Designing a minibinder for a Chlamydiia IS200-like transposase domain

The starting design is a 65-residue minibinder that lays its first strand along a strand of the target, a transposase IS200-like domain-containing protein from Chlamydiia. All structures and outcomes here are computed, and no affinity has been measured.

Target: MSHSCIENYLHIIFSTKNRQPFIVPEIEARLHSYIVGISKMQKVPVLKINGMEDHIHILLKLHPSVALATLIKEFKVYSTAWMKRSGYPGFAWQEGYGGFSYSKSMLDSVIHYIENQKRHHRQISFKDEIELLKKKWGVE

Starting binder: DEESEEMFIAVLGDDKGRLVVLRVYKRRDNRVYVEIYENGKLIEELTFDSPEEFFKWLDEYVENF

Predicted complex (target, then binder):
Amino acid sequence: MSHSCIENYLHIIFSTKNRQPFIVPEIEARLHSYIVGISKMQKVPVLKINGMEDHIHILLKLHPSVALATLIKEFKVYSTAWMKRSGYPGFAWQEGYGGFSYSKSMLDSVIHYIENQKRHHRQISFKDEIELLKKKWGVE
Amino acid sequence: DEESEEMFIAVLGDDKGRLVVLRVYKRRDNRVYVEIYENGKLIEELTFDSPEEFFKWLDEYVENF
């Protein structure tokens, strides 16, 4: 029974504290690169990262497990310190995160969704991703 | 269970040590099974009559997490 490949690719979303627009365009690419660097140090491949002023989307090759909680904690702790050193002393993340795991066969669709983050809406929430999943399931 | 298609896995974490994993399956009869794991332990199993009912439940579950 080797049909359980769905847990290999994890799309995680987390937001700035109170969804404040802390991730301004001037720092966005550097913040994203910093987070990718943390993931690389933990030997977790990042397939895509994107976001808006108030959140990030990151697609990881990682099983949803206790290791995920550790990785997200490290993302948040280290990137907060880095943002404050970089001239953003009020920077903070909102408590909590959410996401979905997908099979390899769904990767292209998920990457496309992440790549077009800014064109879909200025703010894409976890609830908005649920709506997209409804459509892909044919619920609508 | 045996005739279910695994559709996706949802994860929710609170950054305080709680990690919830929802494994979501769709059956051929359009019902939806959900296994709820907390920190790696199966704590609940749910069945919904349709994907629409499941997503209504999911919206509320996420809101209250």

Binder I9, V11 and G13 make backbone hydrogen bonds with target S101, G99 and Y97. Binder F8, L12, F55 and V62 cover a hydrophobic patch that includes target F100, F126, I130, L133 and W137. Salt bridges join binder D15, K16, D59 and E63 to target K76, E95, K134 and K127, respectively. Every swap below is in the binder and is made on the running best, initially this design.

1. What does E6→W + D14→Q do? It brings a large predicted loss. On the first strand, E6 sits against target I6 and near the like charge of E7, whereas W6 reaches target K136 and W137. Loop position 14 only grazes the target either way. Binder I9 and V11 lose some packing, but neither swap can be singled out. The starting design stays.

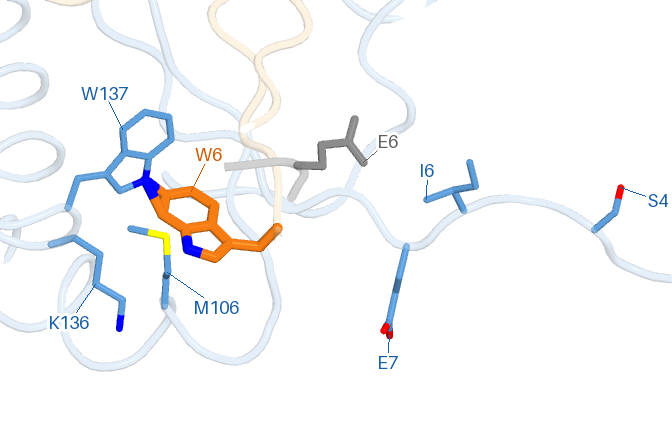
E6→W near target I6, E7, K136 and W137, with the old side chain gray, the new one orange and target residues blue. In every panel, a dashed line is a polar contact in that particular model; the text goes by what most predictions agree on, which may be fewer bonds.

2. How does E6→W + E52→K fare? Predicted binding is improved. W6 again trades the position beside target E7 for contact with W137, while K52 on the helix rests against target V139, which E52 only brushes. Relieved repulsion and added packing may both help. Since W6 appears in both variants, its partner swap evidently matters. This becomes the running best.

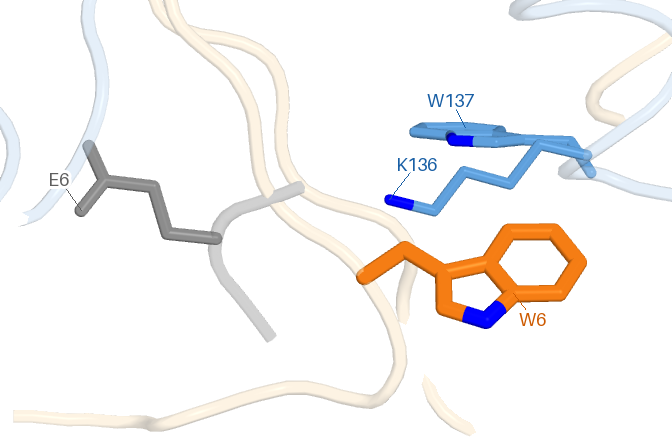
E6→W near target K136 and W137, with the old binder laid onto the new pose.

3. What about D14→V + F55→S? The variant is far less likely to bind, by the model, which cannot place it reliably. Helix residue F55 normally touches target I130, L133, K134, W137 and V139, a surface that small, polar serine probably cannot cover. Valine may also disturb the loop, where D14 has little target contact. Both swaps are dropped.

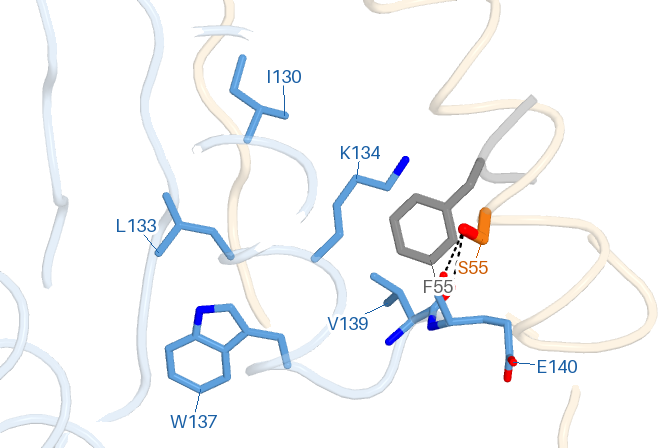
F55→S beside target I130, L133, K134, W137 and V139.

4. Where does I9→T + A10→L lead? Predicted affinity is higher. T9 gives up isoleucine's contacts with target I6 and E7 but keeps the backbone bond to S101. Its strand neighbor L10 retains alanine's contact with target F100 and extends to F126, plausibly filling hydrophobic space, though the swaps are not tested apart. Binder W6 moves from target W137 to M106. Both swaps are carried forward.

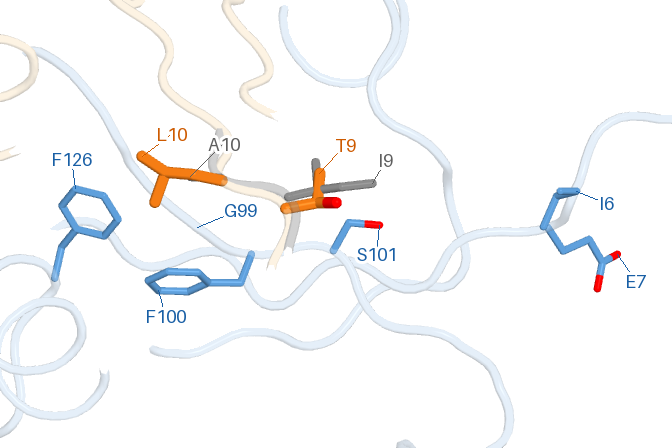
I9→T + A10→L among target I6, E7, F100, S101 and F126.

5. What comes of F55→Y + D59→W? The pair is predicted to be very harmful. Y55 keeps target K134 and V139 but loses L133 and W137. One helical turn along, W59 lies against target K127 and I130, giving up aspartate's salt bridge to K134. The new bulk apparently fails to compensate, and the running best stands.

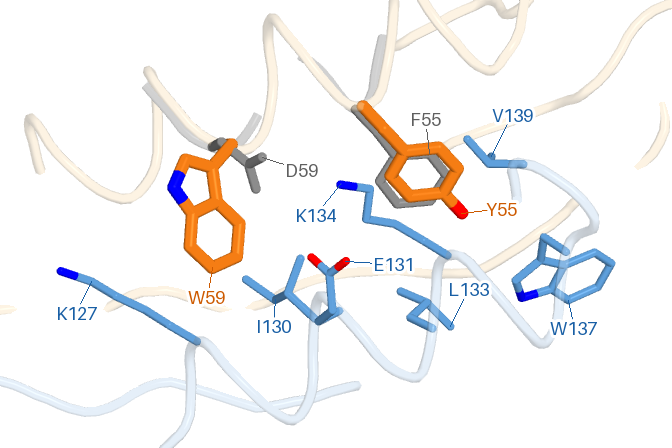
F55→Y + D59→W beside target K127, I130, L133, K134 and W137.

6. How does the design take V11→L + F55→Y? Predicted binding is reduced. L11 keeps the backbone bond to target G99 and adds contact with target L10, F100 and S101. Y55 holds all of phenylalanine's contacts and hydrogen bonds to the backbone of target L133. Those additions do not explain the loss, although second-strand binder residues L19 and V21 do leave target P64. Neither swap is kept.

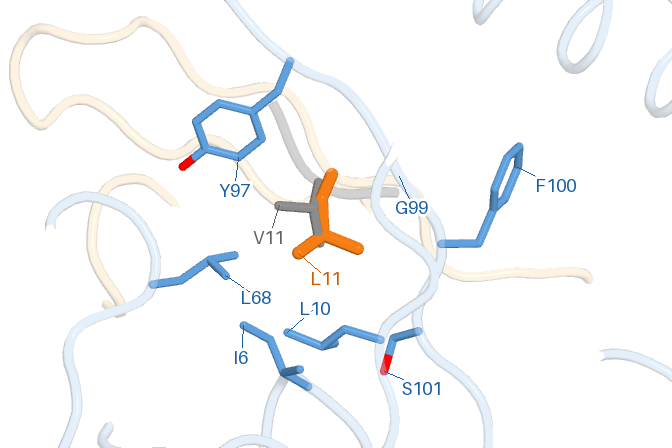
V11→L near target L10, G99, F100 and S101.

7. What happens with D14→P + D15→E? There is a large predicted loss. P14 presses on target Y97, which D14 only skims. D15 has both a salt bridge to target K76 and a hydrogen bond to the G96 backbone, but E15 holds no lasting contact, and the binder shifts. A longer acid or a stiffer loop could spoil that geometry. The variant is set aside.

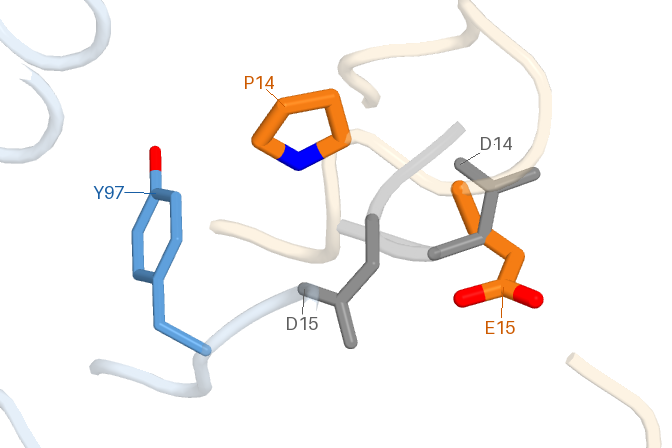
D14→P + D15→E near target Y97, with the old binder laid onto the new pose.

8. What is the effect of F8→L + F55→E? Predicted affinity is lower. On the first strand, L8 keeps target F100 and exchanges L133 for W137. E55 forms a salt bridge with target K134, but sits near the like charge of E131 and loses L133, W137 and V139. The binder shifts, suggesting that an ion pair poorly replaces hydrophobic cover here. Both phenylalanines stay.

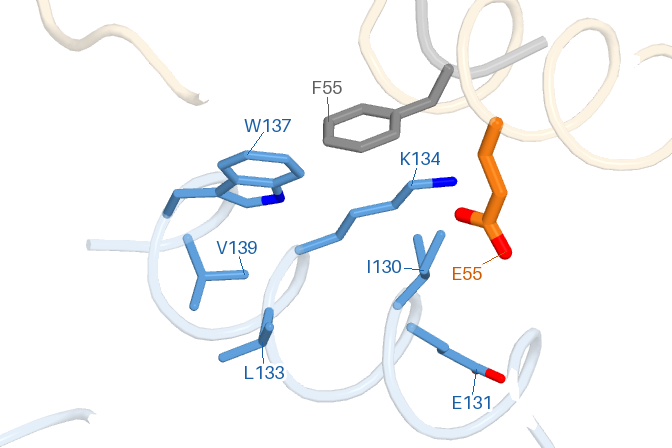
F55→E beside target E131, L133, K134, W137 and V139.

9. How does M7→P + V11→Y turn out? Predicted binding is sharply reduced. P7 loses methionine's contact with target W137, and proline generally fits strands poorly. Y11 keeps the backbone bond to target G99 and spreads over target L10, L68, F100 and S101. As with leucine here, binder L19 leaves target P64 and S65, so crowding is possible but unproven. The running best holds.

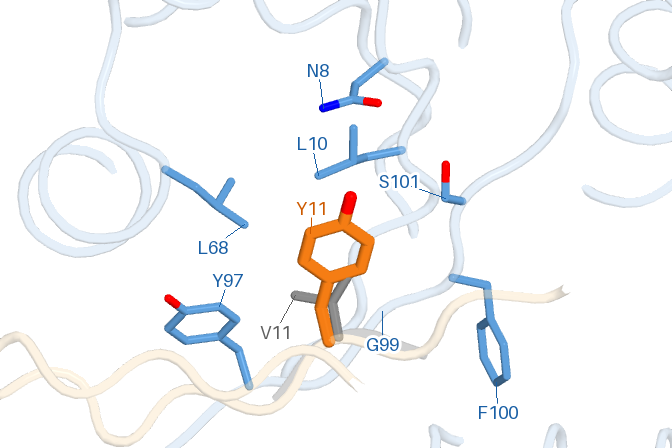
V11→Y among target L10, L68, G99, F100 and S101.

10. What does M7→K + F55→V bring? This variant is less likely to bind, by the model. K7 lets go of target W137, and the smaller V55 keeps target K134 and V139 but misses L133 and W137. Binder W6 returns to W137, yet the thinner hydrophobic cover probably still costs something. Neither swap goes forward.

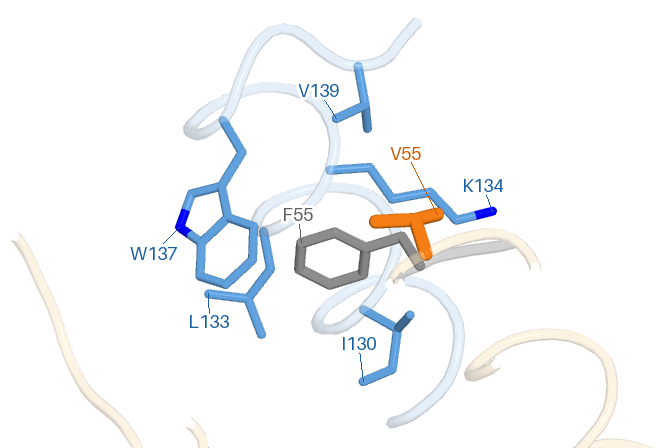
F55→V beside target L133, K134, W137 and V139.

11. What follows from T9→V + G13→P? The predicted loss is large, and no dependable pose emerges. Both original residues make backbone bonds, T9 with target S101 and G13 with target Y97. Valine resembles threonine in shape, while proline lacks an amide hydrogen and restricts the backbone, making it the likelier cause. Both are discarded.

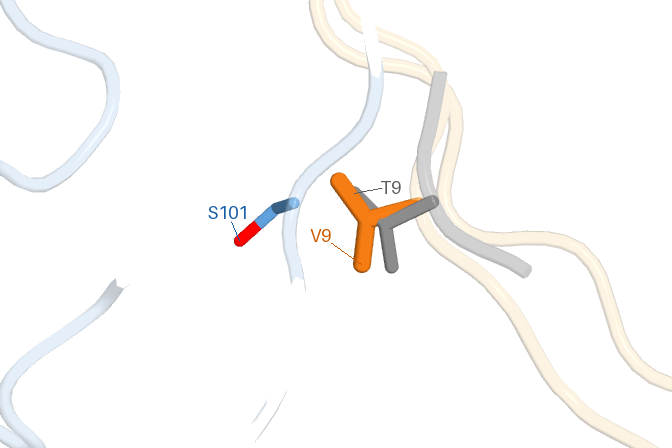
T9→V near target S101, with the variant laid onto the earlier design's pose.

12. How does D15→L + D59→E compare? Predicted affinity is much lower. L15 touches target K76 and E95 but loses aspartate's salt bridge and its bond to the G96 backbone. E59 preserves the bridge to target K134 and adds contact with I130, so the loop swap looks the more costly. The running best is retained.

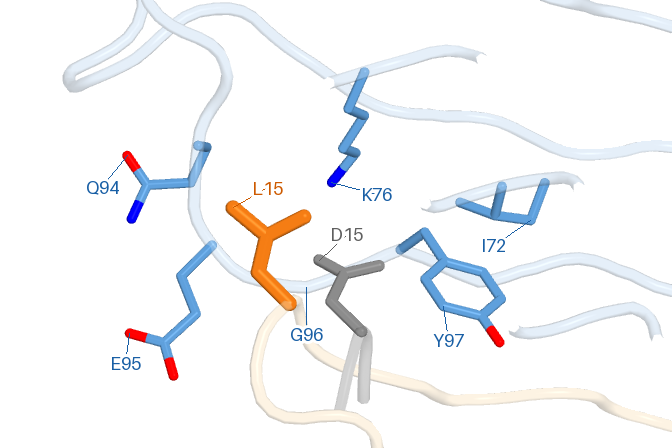
D15→L near target K76, E95 and G96.

13. What does F8→H + L19→T do to the interface? The swaps are predicted to be strongly harmful. H8 keeps target L133 but loses F100. On the second strand, T19 replaces leucine's packing against target P64, S65 and Y97 with a hydrogen bond to Y97. Both put polar groups at greasy contacts, which may explain the result. Neither is adopted.

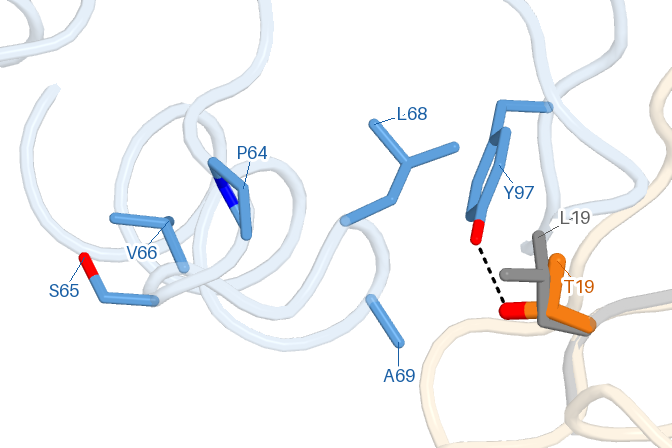
L19→T near target P64, S65 and Y97.

14. What about V21→A + V62→Y? The result is a predicted loss. Second-strand V21 rests on target P64, whereas A21 merely grazes target I6, and binder L19 slips off target P64 and S65. On the helix, Y62 meets the same target F126 and I130 as valine, so its bulk finds no new partner. Both valines remain.

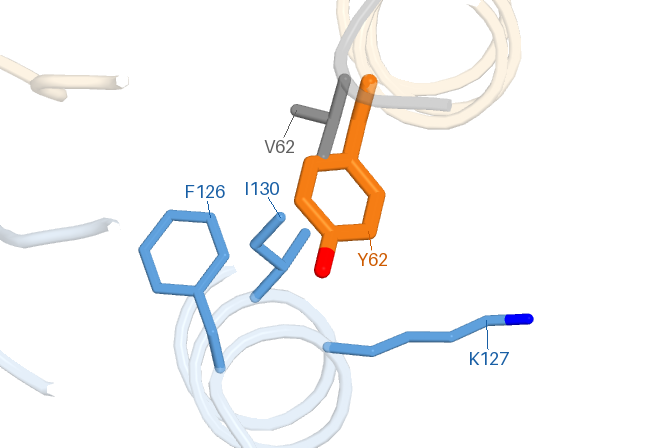
V62→Y beside target F126, K127 and I130.

15. Where does D15→Y + K26→E leave the design? By the model, it is much less likely to bind. Y15 lies against target E95, without aspartate's links to K76 and G96. Second-strand position 26 touches target W137 with either charge, which points to the loop as the probable cause. The variant is dropped.

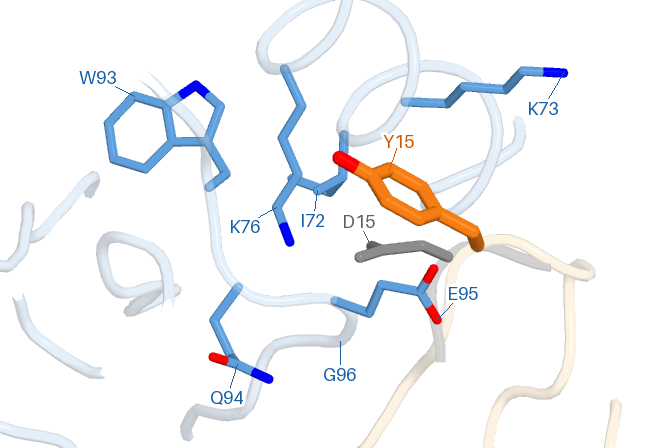
D15→Y near target K76, E95 and G96.

16. What results from D15→R + E63→R? Predicted binding is reduced. R15 touches target E95 but loses K76 and G96, while R63 on the helix gives up glutamate's salt bridge to target K127. Both reversals remove a partner for a target lysine, a plausible reason for the decline. The acids stay.

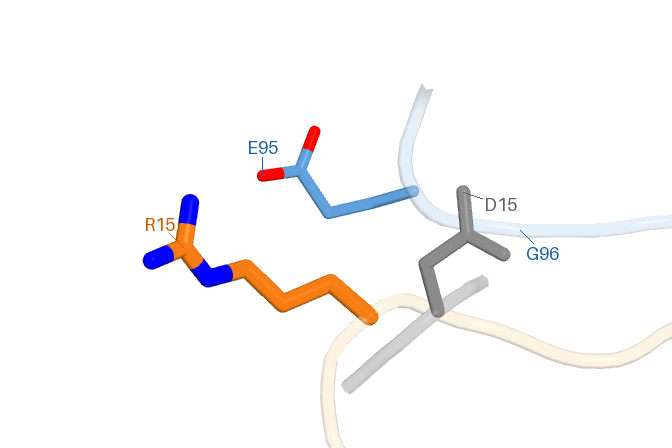
D15→R near target E95 and G96, with the old binder laid onto the new pose.

17. How does L10→M + K41→E fare? It gives a predicted gain. M10 keeps leucine's contacts with target F100 and F126 and also reaches I130, perhaps because its flexible chain fits deeper. Fourth-strand position 41 has no lasting target contact before or after, though an indirect effect remains possible. Binder L19 and V21 leave target P64, so that contact appears dispensable. Both swaps are kept.

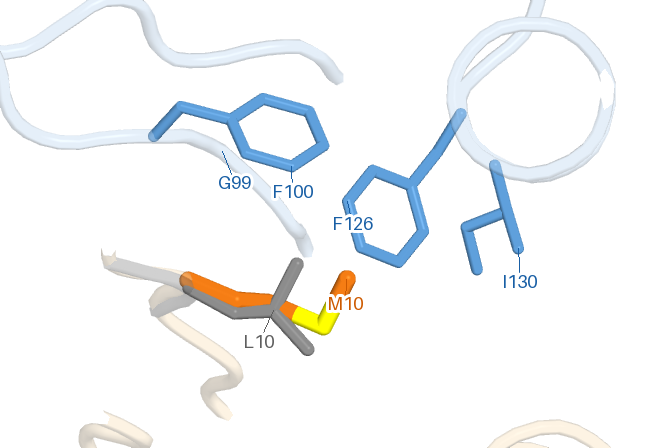
L10→M among target F100, F126 and I130.

The overall best is variant 17, which carries E6→W + I9→T + A10→M + K41→E + E52→K. It has a confidently modelled interface and is a large predicted gain over the start.

Final binder: DEESEWMFTMVLGDDKGRLVVLRVYKRRDNRVYVEIYENGELIEELTFDSPKEFFKWLDEYVENF

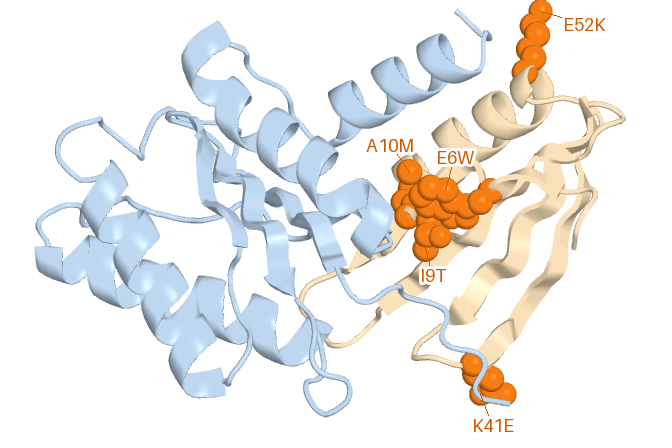
The final complex, with the target pale blue, the binder pale orange and side chains that differ from the start as orange spheres.

The predictions favor a binder whose positions 9, 11 and 13 pair through their backbones with target S101, G99 and Y97, with compact side chains at 9 and 11 and glycine at 13. Against the target's hydrophobic patch, they favor a long nonpolar residue at 10, phenylalanine at 8 and 55, and methionine at 7. Leucine at 19 suits target Y97. Among charged contacts, they favor aspartate at 15 for target K76 and G96, and acids at 59 and 63 for target K134 and K127.

The changes to avoid, by these predictions, are proline in the pairing strand, polar replacements at hydrophobic contacts and extra bulk at 11. Every variant altering D14, D15 or F55 is also a predicted loss. Because all swaps come in pairs, each preference for a single position remains an inference.